Q: The target is a DUF1573 domain-containing protein from a Saprospiraceae bacterium: MKNLGPVLTCTLIMPLFLAFTSPLPVHFDKAEHDFGIIAQGIPQKAVFILKNTSDQPLILKRVKGSCGCTATSHTQEPIVPGASTEIEATYNAKSIGSFTKTISVHTNLQDEPFVLTIKGTVKPAE

The starting antibody Fv, numbered sequentially along each chain, is: VH: QVQLQESGPGLVAPSQSLSITCTVSGFSLTSDNINWVRQPPGKGLEWLGMIRQNGRTRYNSALKSRLSISKDNSKSQVFLKMNSLHTDDTARYYCARLWKAFLLYWGQGTTVTVSS VL: DIVLTQSPASLSASVGETVTITCRASGNVLSLLAWYQQKQGKSPQLLVYYADKLLDGVPSRFSGSGSGTQYSLKINSLQPDDFGSYYCQHSWIPSTFGGGTKLEIK

This is the structural model for those sequences.
């Protein structure tokens, strides 16, 4: 149909856009974890689920908390395309008051780290 | 148990197309990546391509214009098609399942001879 | 594409000897490298994954090492069952295999 080209070209922008967009390389179940109100001195763990949505193996080069108050755990094994892994962050809850801490996730799939957040408020243990 | 089995035509004439079926059991094609590898007689292994659980494909750079990989998840089958065959395409063709980024589970392979 | 250069192409050795096969990558493969053994007429069998991890059931006389662009497979105290062909493979996409090493036992 010779006369549908111009109009269909405009409507085909949607399919062409989808064909040109690269998938995001990873997907996190959440970017932030709020512990709410927690007791002083009782460590709290947050689990982030990371899915490899790219076409390449994913390597977690470094996972680092913004302070020594946040310990992290992650796999040393490559994550194949389509698979998921857990990143754990444990806050020690030693300092009373509100907190916001970050976790930097360095991968082979991009230069910029992915940034996760944990937050909450520590109250005296009683 | 994880099993893969290739089924192919045996003998094919030059310039024709090759079609091989990999039938799998013990796992789902919706959760795993399948790779194709060939080996000419007396020669080394050559990676041909892969199909992901979501149907995306990637191919050997030198062969991609002649290769097509597809699958039918409901039939547990993966298909390899190669067009414009040459006698150099004579080989044993394998399908294999990815495990920890590498090929642990292999079919027994099927031999395809490209000859007049 | 990353090219794997495997050496030697062929090797003869006696039972009880130690042999080393090398695999050099044209770019850093970040230890995403495996070693396979293939006996004549059989499918390849995975021996080593992630450069230095031995698959369960593979004899401990096999070991893998290396990083970056240089990798090795070592076979201590060679046994008659060890003859055959050996291949390295990286799992970046598109994947490639090394050219192979044929190991013959004298």
């Amino acid at each position: 149909m010779k006369n549908l080209g111009p109009v269909l070209t405009c409507t085909l922008i949607m399919p062409l856009f989808l064909a040109f967009t690269s998938p995001l390389p990873v997907h996190f179940d959440k970017a932030e974890h709020d512990f709410g109100i927690i007791a002083q001195g009782i460590p709290q763990k947050a689990v982030f689920i990371l899915k490899n949505t790219s076409d390449q193996p994913l390597i977690l080069k470094r996972v680092k908390g913004s302070c020594g108050c946040t310990a992290t755990s992650h796999t040393q094994e490559p994550i194949v395309p389509g698979a998921s892994t857990e990143i754990e962050a444990t806050y020690n809850a030693k300092s009373i008051g509100s907190f916001t801490k970050t976790i930097s996730v360095h991968t082979n799939l991009q230069d910029e780290p992915f940034v996760l957040t944990i937050k909450g408020t520590v109250k005296p243990a009683e | 148990q994880v099993q893969l089995q290739e089924s192919g035509p045996g003998l094919v004439a030059p310039s024709q197309s090759l079609s091989i079926t990999c039938t799998v059991s013990g796992f789902s094609l919706t959760s795993d990546n399948i790779n194709w590898v060939r080996q000419p007689p007396g020669k080394g292994l050559e990676w041909l391509g892969m199909i992901r659980q979501n149907g995306r494909t990637r191919y050997n750079s030198a062969l991609k214009s002649r290769l097509s990989i597809s699958k039918d998840n409901s039939k547990s089958q993966v298909f390899l098609k190669m067009n414009s065959l040459h006698t150099d395409d004579t080989a044993r063709y394998y399908c294999a399942r990815l495990w920890k980024a590498f090929l642990l589970y292999w079919g027994q392979g099927t031999t395809v001879t490209v000859s007049s | 594409d990353i090219v794997l250069t495997q050496s030697p192409a062929s090797l003869s050795a006696s039972v009880g000897e130690t042999v080393t096969i090398t695999c050099r990558a044209s770019g850093n493969v970040l230890s995403l490298l495996a070693w396979y053994q293939q006996k004549q007429g059989k499918s390849p069998q995975l021996l080593v994954y992630y450069a230095d991890k031995l698959l369960d059931g593979v004899p401990s006389r096999f070991s893998g090492s290396g990083s970056g662009t240089q990798y090795s497979l070592k076979i201590n105290s060679l046994q008659p069952d060890d003859f055959g062909s050996y291949y390295c493979q990286h799992s970046w996409i598109p994947s490639t295999f090394g050219g192979g090493t044929k190991l013959e036992i004298k």

A: Every structure and effect on binding here is a computed prediction, not a measurement.

Q: Is binding diminished in the VL W92E design?

A: Yes, predicted binding is diminished. VL Trp92 rests against target Pro57, Ile59 and Asn108, whereas the glutamate design cannot be placed reliably. A charge may suit this largely nonpolar patch poorly.

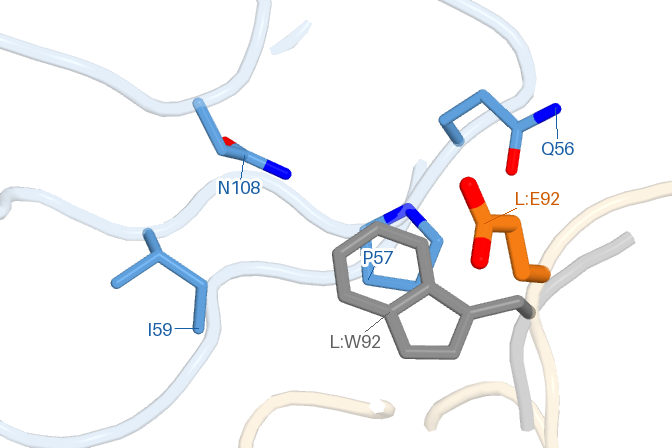
VL W92E, old side chain gray and new orange, with target Gln56, Pro57, Ile59 and Asn108 in blue. Dashes in these pictures mark polar contacts in a single prediction; the description keeps to bonds found in a majority of the models.

Q: Does VL Y50T make a better or a worse binder?

A: Neither; it is predicted to be comparable. Threonine only grazes target Glu77 and Pro78, which tyrosine covered, but a new contact between VH Ala101 and Pro78 may compensate. Tyrosine stays.

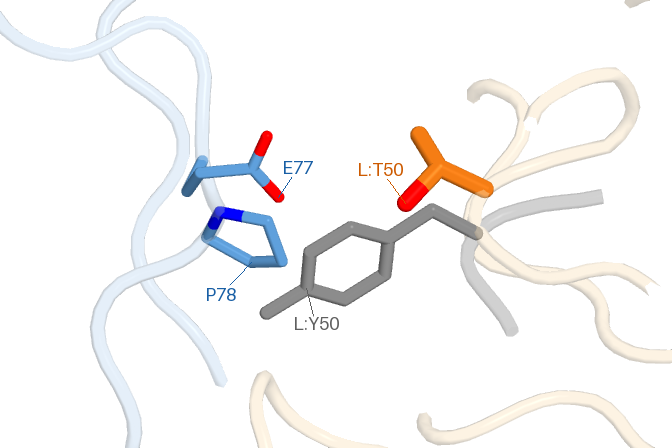
VL Y50T beside target Glu77 and Pro78.

Q: Briefly: VH R52T and binding?

A: Little predicted effect, so arginine stays. Threonine gives up the salt bridge to target Asp55, a hydrogen bond to Ser54's backbone and most contact with Pro81. New contacts, including VH Asn33 bonding to Pro81's backbone, may offset this.

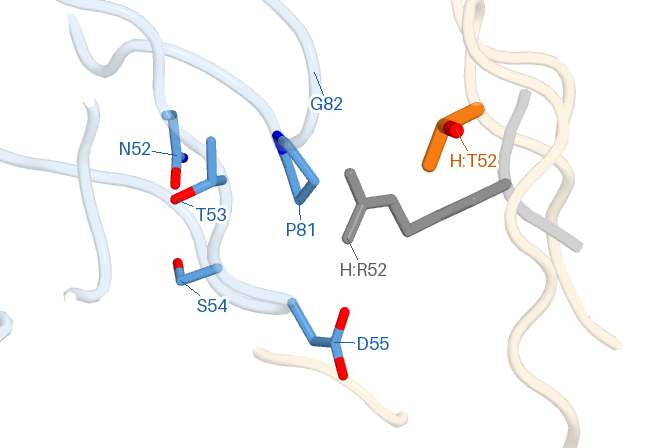
VH R52T near target Ser54, Asp55, Pro81 and Gly82.

Q: Does VL L30D leave affinity intact?

A: Predicted affinity actually increases, making this the current lead. This CDR-L1 position trades nonpolar contact with target Ile59 for a salt bridge to Lys61. That charge pairing plausibly helps, though contacts also shift elsewhere: VH gains some and VL Trp92 loses some.

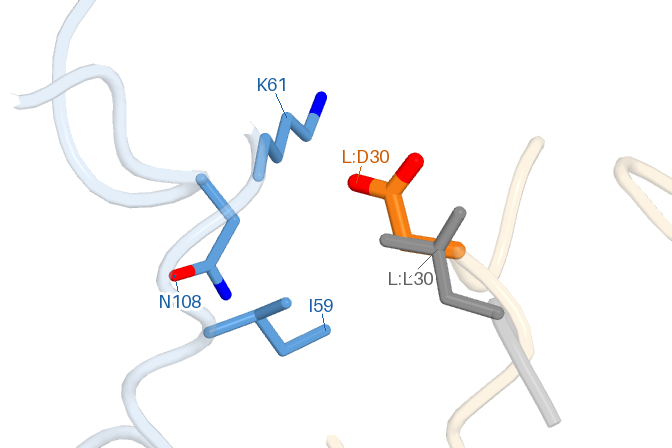
VL L30D with target Ile59, Lys61 and Asn108.

Q: Describe the change in predicted affinity from VL W92L.

A: It holds steady, and the current lead stands. Tryptophan now lies against target Gln56 and Asn108, which leucine merely brushes, so the large ring seems dispensable.

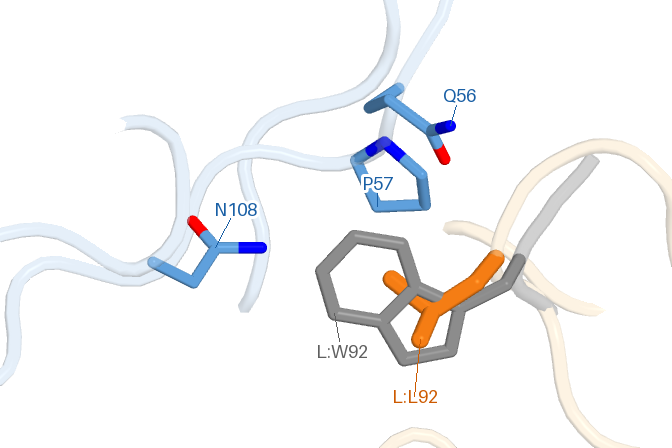
VL W92L beside target Gln56, Pro57 and Asn108.

Q: Is binding diminished by VH I34V with VL W92L and I93V?

A: No, it is predicted to be about equal, and none is adopted. VH position 34 makes no lasting target contact either way, and VL Leu92 touches only lightly. VL Val93 preserves isoleucine's backbone hydrogen bond to target Gln56.

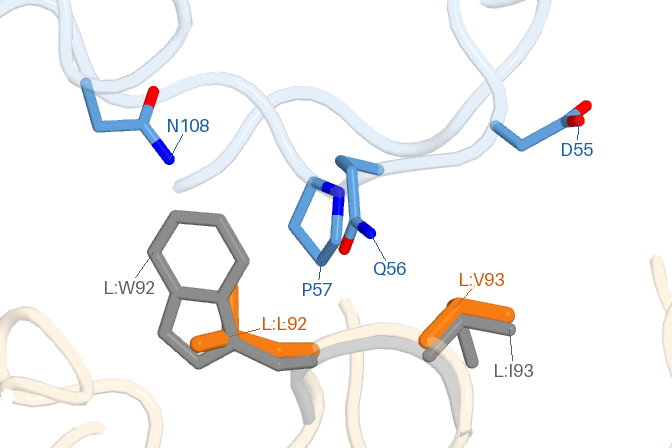
VL W92L and I93V near target Gln56, Pro57 and Asn108.

Q: Is the binder better or worse with VL I93S?

A: Worse, as modelled. The backbone bond to target Gln56 survives, but VH Arg58 loses its salt bridge to target Asp55, and VH Phe102 leaves target Pro78. A branched nonpolar side chain here may help position its neighbours.

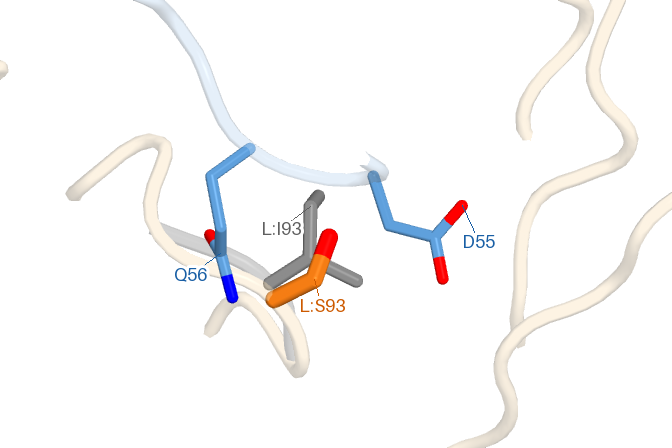
VL I93S with target Asp55 and Gln56.

Q: Briefly: VH R56Q and binding?

A: It improves predicted binding and joins the current lead. Arginine's salt bridge to target Asp55 disappears, and glutamine makes no stable contact. VH Arg52 moves its hydrogen bond from the backbone of target Ser54 to that of Asp55. With VH Arg52 and Arg58 nearby, another positive charge may have been surplus.

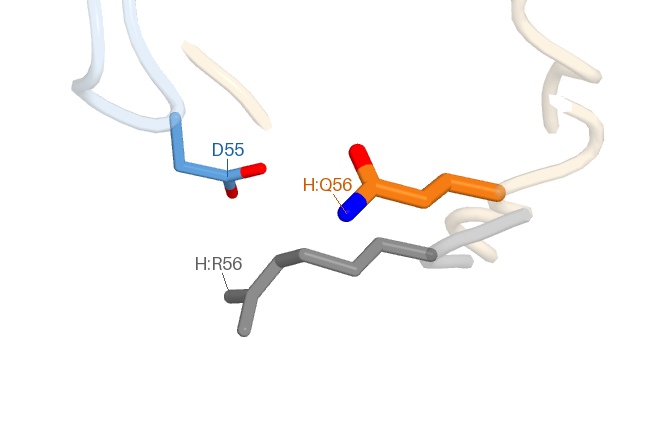
VH R56Q beside target Asp55.

Q: Does VL I93P leave affinity intact?

A: No, predicted affinity drops sharply, with no dependable binding arrangement. Proline lacks an amide hydrogen and constrains the backbone, so it could disrupt the bond to target Gln56 or reshape CDR-L3.

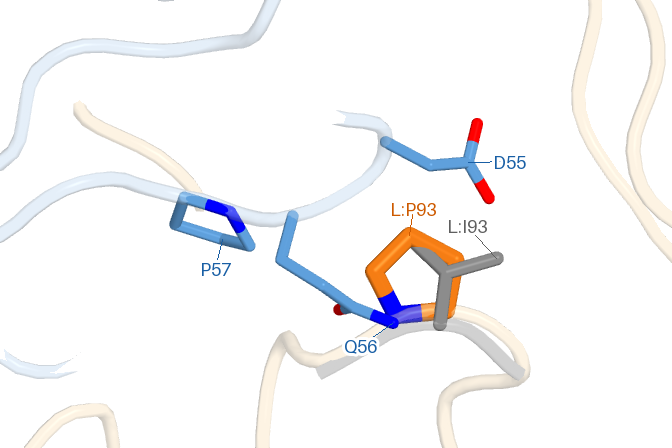
VL I93P, overlaid on the earlier design's pose, with target Asp55, Gln56 and Pro57.

Q: How does predicted affinity change with VL D30A, L32K and Y50I together?

A: It falls steeply, and the binder's placement becomes uncertain. Alanine cannot form the salt bridge to target Lys61; lysine puts charge where leucine met Pro57, Ile59 and Pro78; isoleucine replaces a ring touching Ile59 and Pro78. Any of these could contribute.

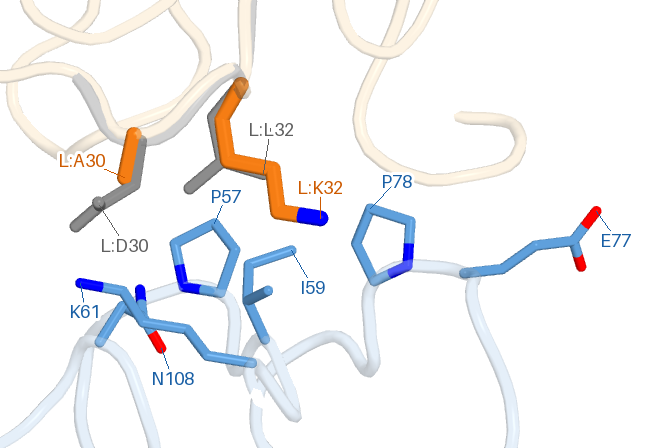
VL L32K and D30A, overlaid on the earlier design's pose, with target Pro57, Ile59, Lys61 and Pro78.

Q: Is binding diminished by VH R52I with VL W92L and I93L?

A: Yes, predicted binding is greatly diminished. VH Ile52 still meets target Pro81 but loses the salt bridge and hydrogen bond to Asp55. VL Leu92 makes only glancing contact, while Leu93 keeps the backbone bond to target Gln56. The loss at Asp55 is a plausible cause, but is not isolated.

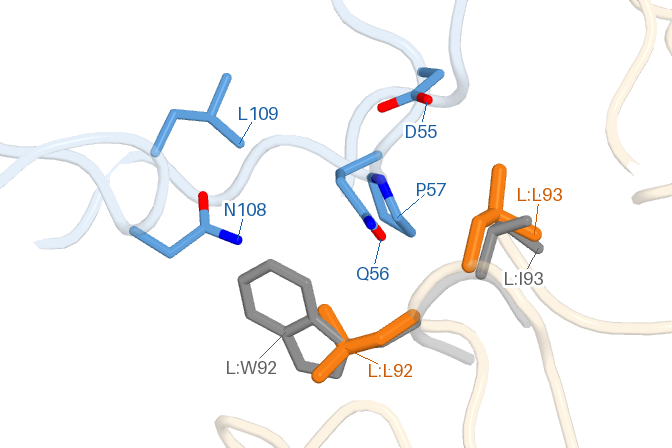
VL W92L and I93L near target Asp55, Gln56, Pro57 and Asn108.

Q: Does VL Y49V make a better or a worse binder?

A: A far worse one, by prediction. This framework tyrosine only skims target Glu77, and valine makes no persistent contact. So small a change in contacts does not explain the result.

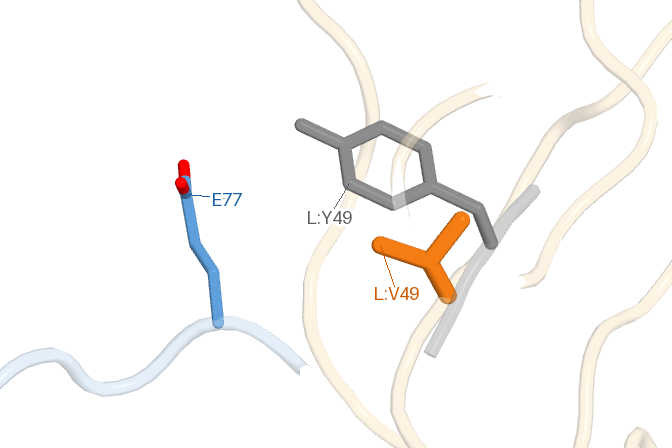
VL Y49V beside target Glu77.

Q: Briefly: VL Y50L and binding?

A: It improves modelled binding and enters the current lead. Leucine keeps tyrosine's contact with target Pro78 but not Ile59, and VH Phe102 loosens from Pro78. Leucine may fit the proline ring well, though the contacts alone do not explain the gain.

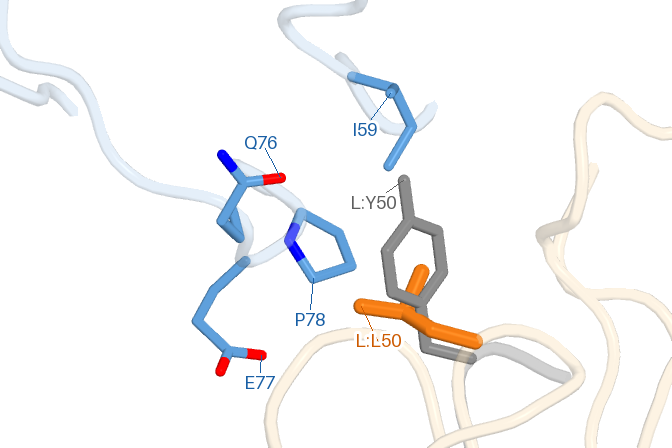
VL Y50L with target Ile59, Gln76, Glu77 and Pro78.

Q: Do VH R52P, Q53L and F102M leave affinity intact?

A: No, predicted affinity drops heavily. VH Leu53 sits more closely on target Pro81 and Gly82, but VH Pro52 abandons target Asp55, and VH Met102 loses a faint touch on target Pro78. Proline might also distort CDR-H2, though the replacements' effects cannot be separated.

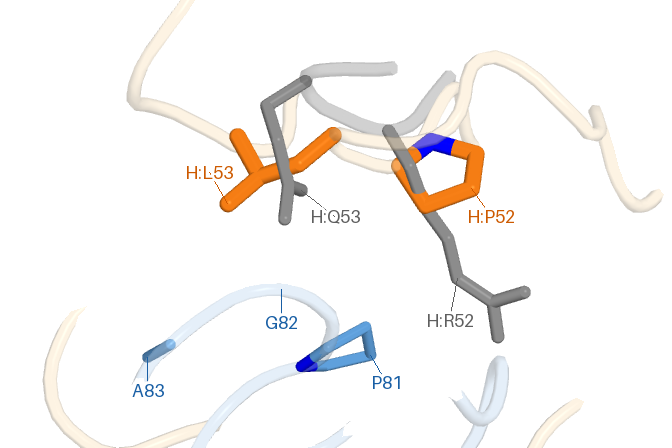
VH Q53L and R52P, with the old binder overlaid on the new pose, near target Pro81, Gly82 and Ala83.

Q: Describe the change in predicted affinity from VH R52Y.

A: It falls. Tyrosine lies against target Asp55 and Pro81 and keeps the hydrogen bond to Asp55's backbone, but forms no salt bridge. That bridge may matter more now than in the threonine design, which still had VH Arg56.

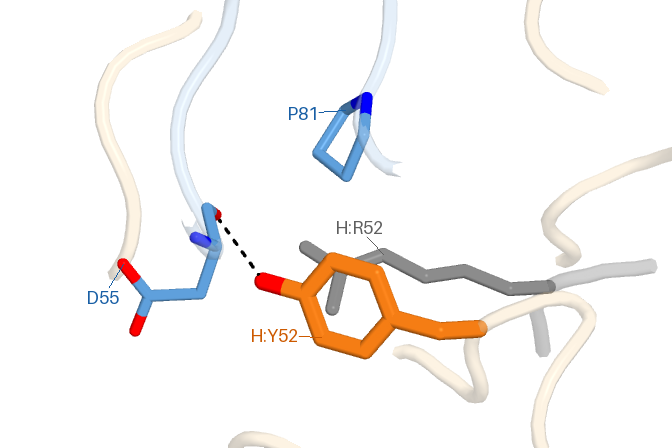
VH R52Y beside target Asp55 and Pro81.

Q: Is binding diminished by VH N33H and R52Y with VL W92L?

A: No, predicted binding is enhanced, and all three join the current lead. Where VH Asn33 had no stable contact, histidine nestles against target Val80 and Pro81 and hydrogen-bonds to Pro81's backbone. VH Tyr52 behaves as before, while VL Leu92 eases off target Gln56 and VL Ile93 settles against it. Histidine is a likely contributor, since neither other replacement helped alone, but it may depend on them.

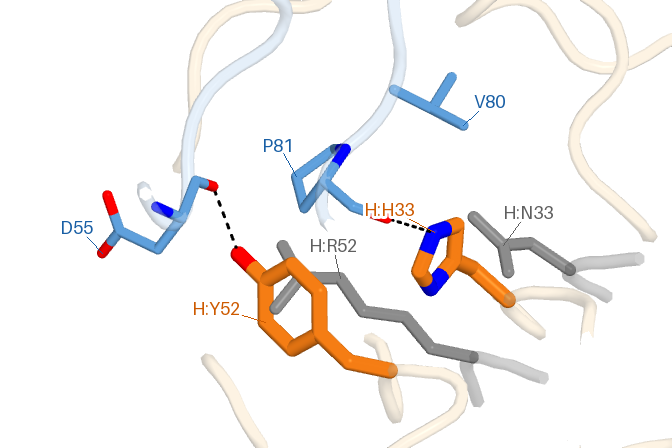
VH R52Y and N33H with target Asp55, Val80 and Pro81.

Q: Which design is best overall?

A: This last one, predicted to bind far better than the start, with a confidently modelled interface. It carries VH N33H, R52Y and R56Q, and VL L30D, Y50L and W92L: VH: QVQLQESGPGLVAPSQSLSITCTVSGFSLTSDHINWVRQPPGKGLEWLGMIYQNGQTRYNSALKSRLSISKDNSKSQVFLKMNSLHTDDTARYYCARLWKAFLLYWGQGTTVTVSS VL: DIVLTQSPASLSASVGETVTITCRASGNVDSLLAWYQQKQGKSPQLLVYLADKLLDGVPSRFSGSGSGTQYSLKINSLQPDDFGSYYCQHSLIPSTFGGGTKLEIK

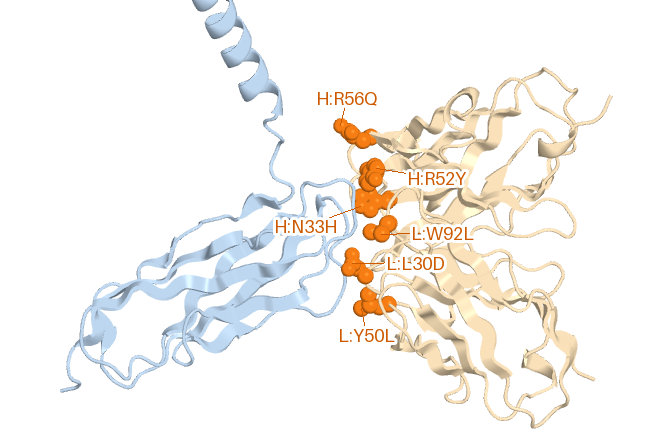
The final complex, target pale blue and binder pale orange, with side chains that differ from the start as orange spheres.

Q: What does this target want from a binder?

A: The predictions favor nonpolar side chains on target Pro57, Ile59 and Pro78, supplied by VL Leu32, VL Leu50 and VH Ala101. Around them they favor matched charges: VL Asp30 with target Lys61, VH Lys100 with target Glu77, and VH Arg58 with target Asp55.

They also favor VH His33 and Tyr52 together, rings that touch target Pro81 and hydrogen-bond to the target's backbone. VL position 93 suits isoleucine or valine, with its backbone bonded to target Gln56, and VL position 92 accepts tryptophan or leucine.

They argue against glutamate at VL 92, serine or proline at VL 93, valine in place of VL Tyr49, and keeping arginine at VH 56. Once that arginine is gone, they also disfavor replacing VH Arg52 without added support, such as VH His33 may provide.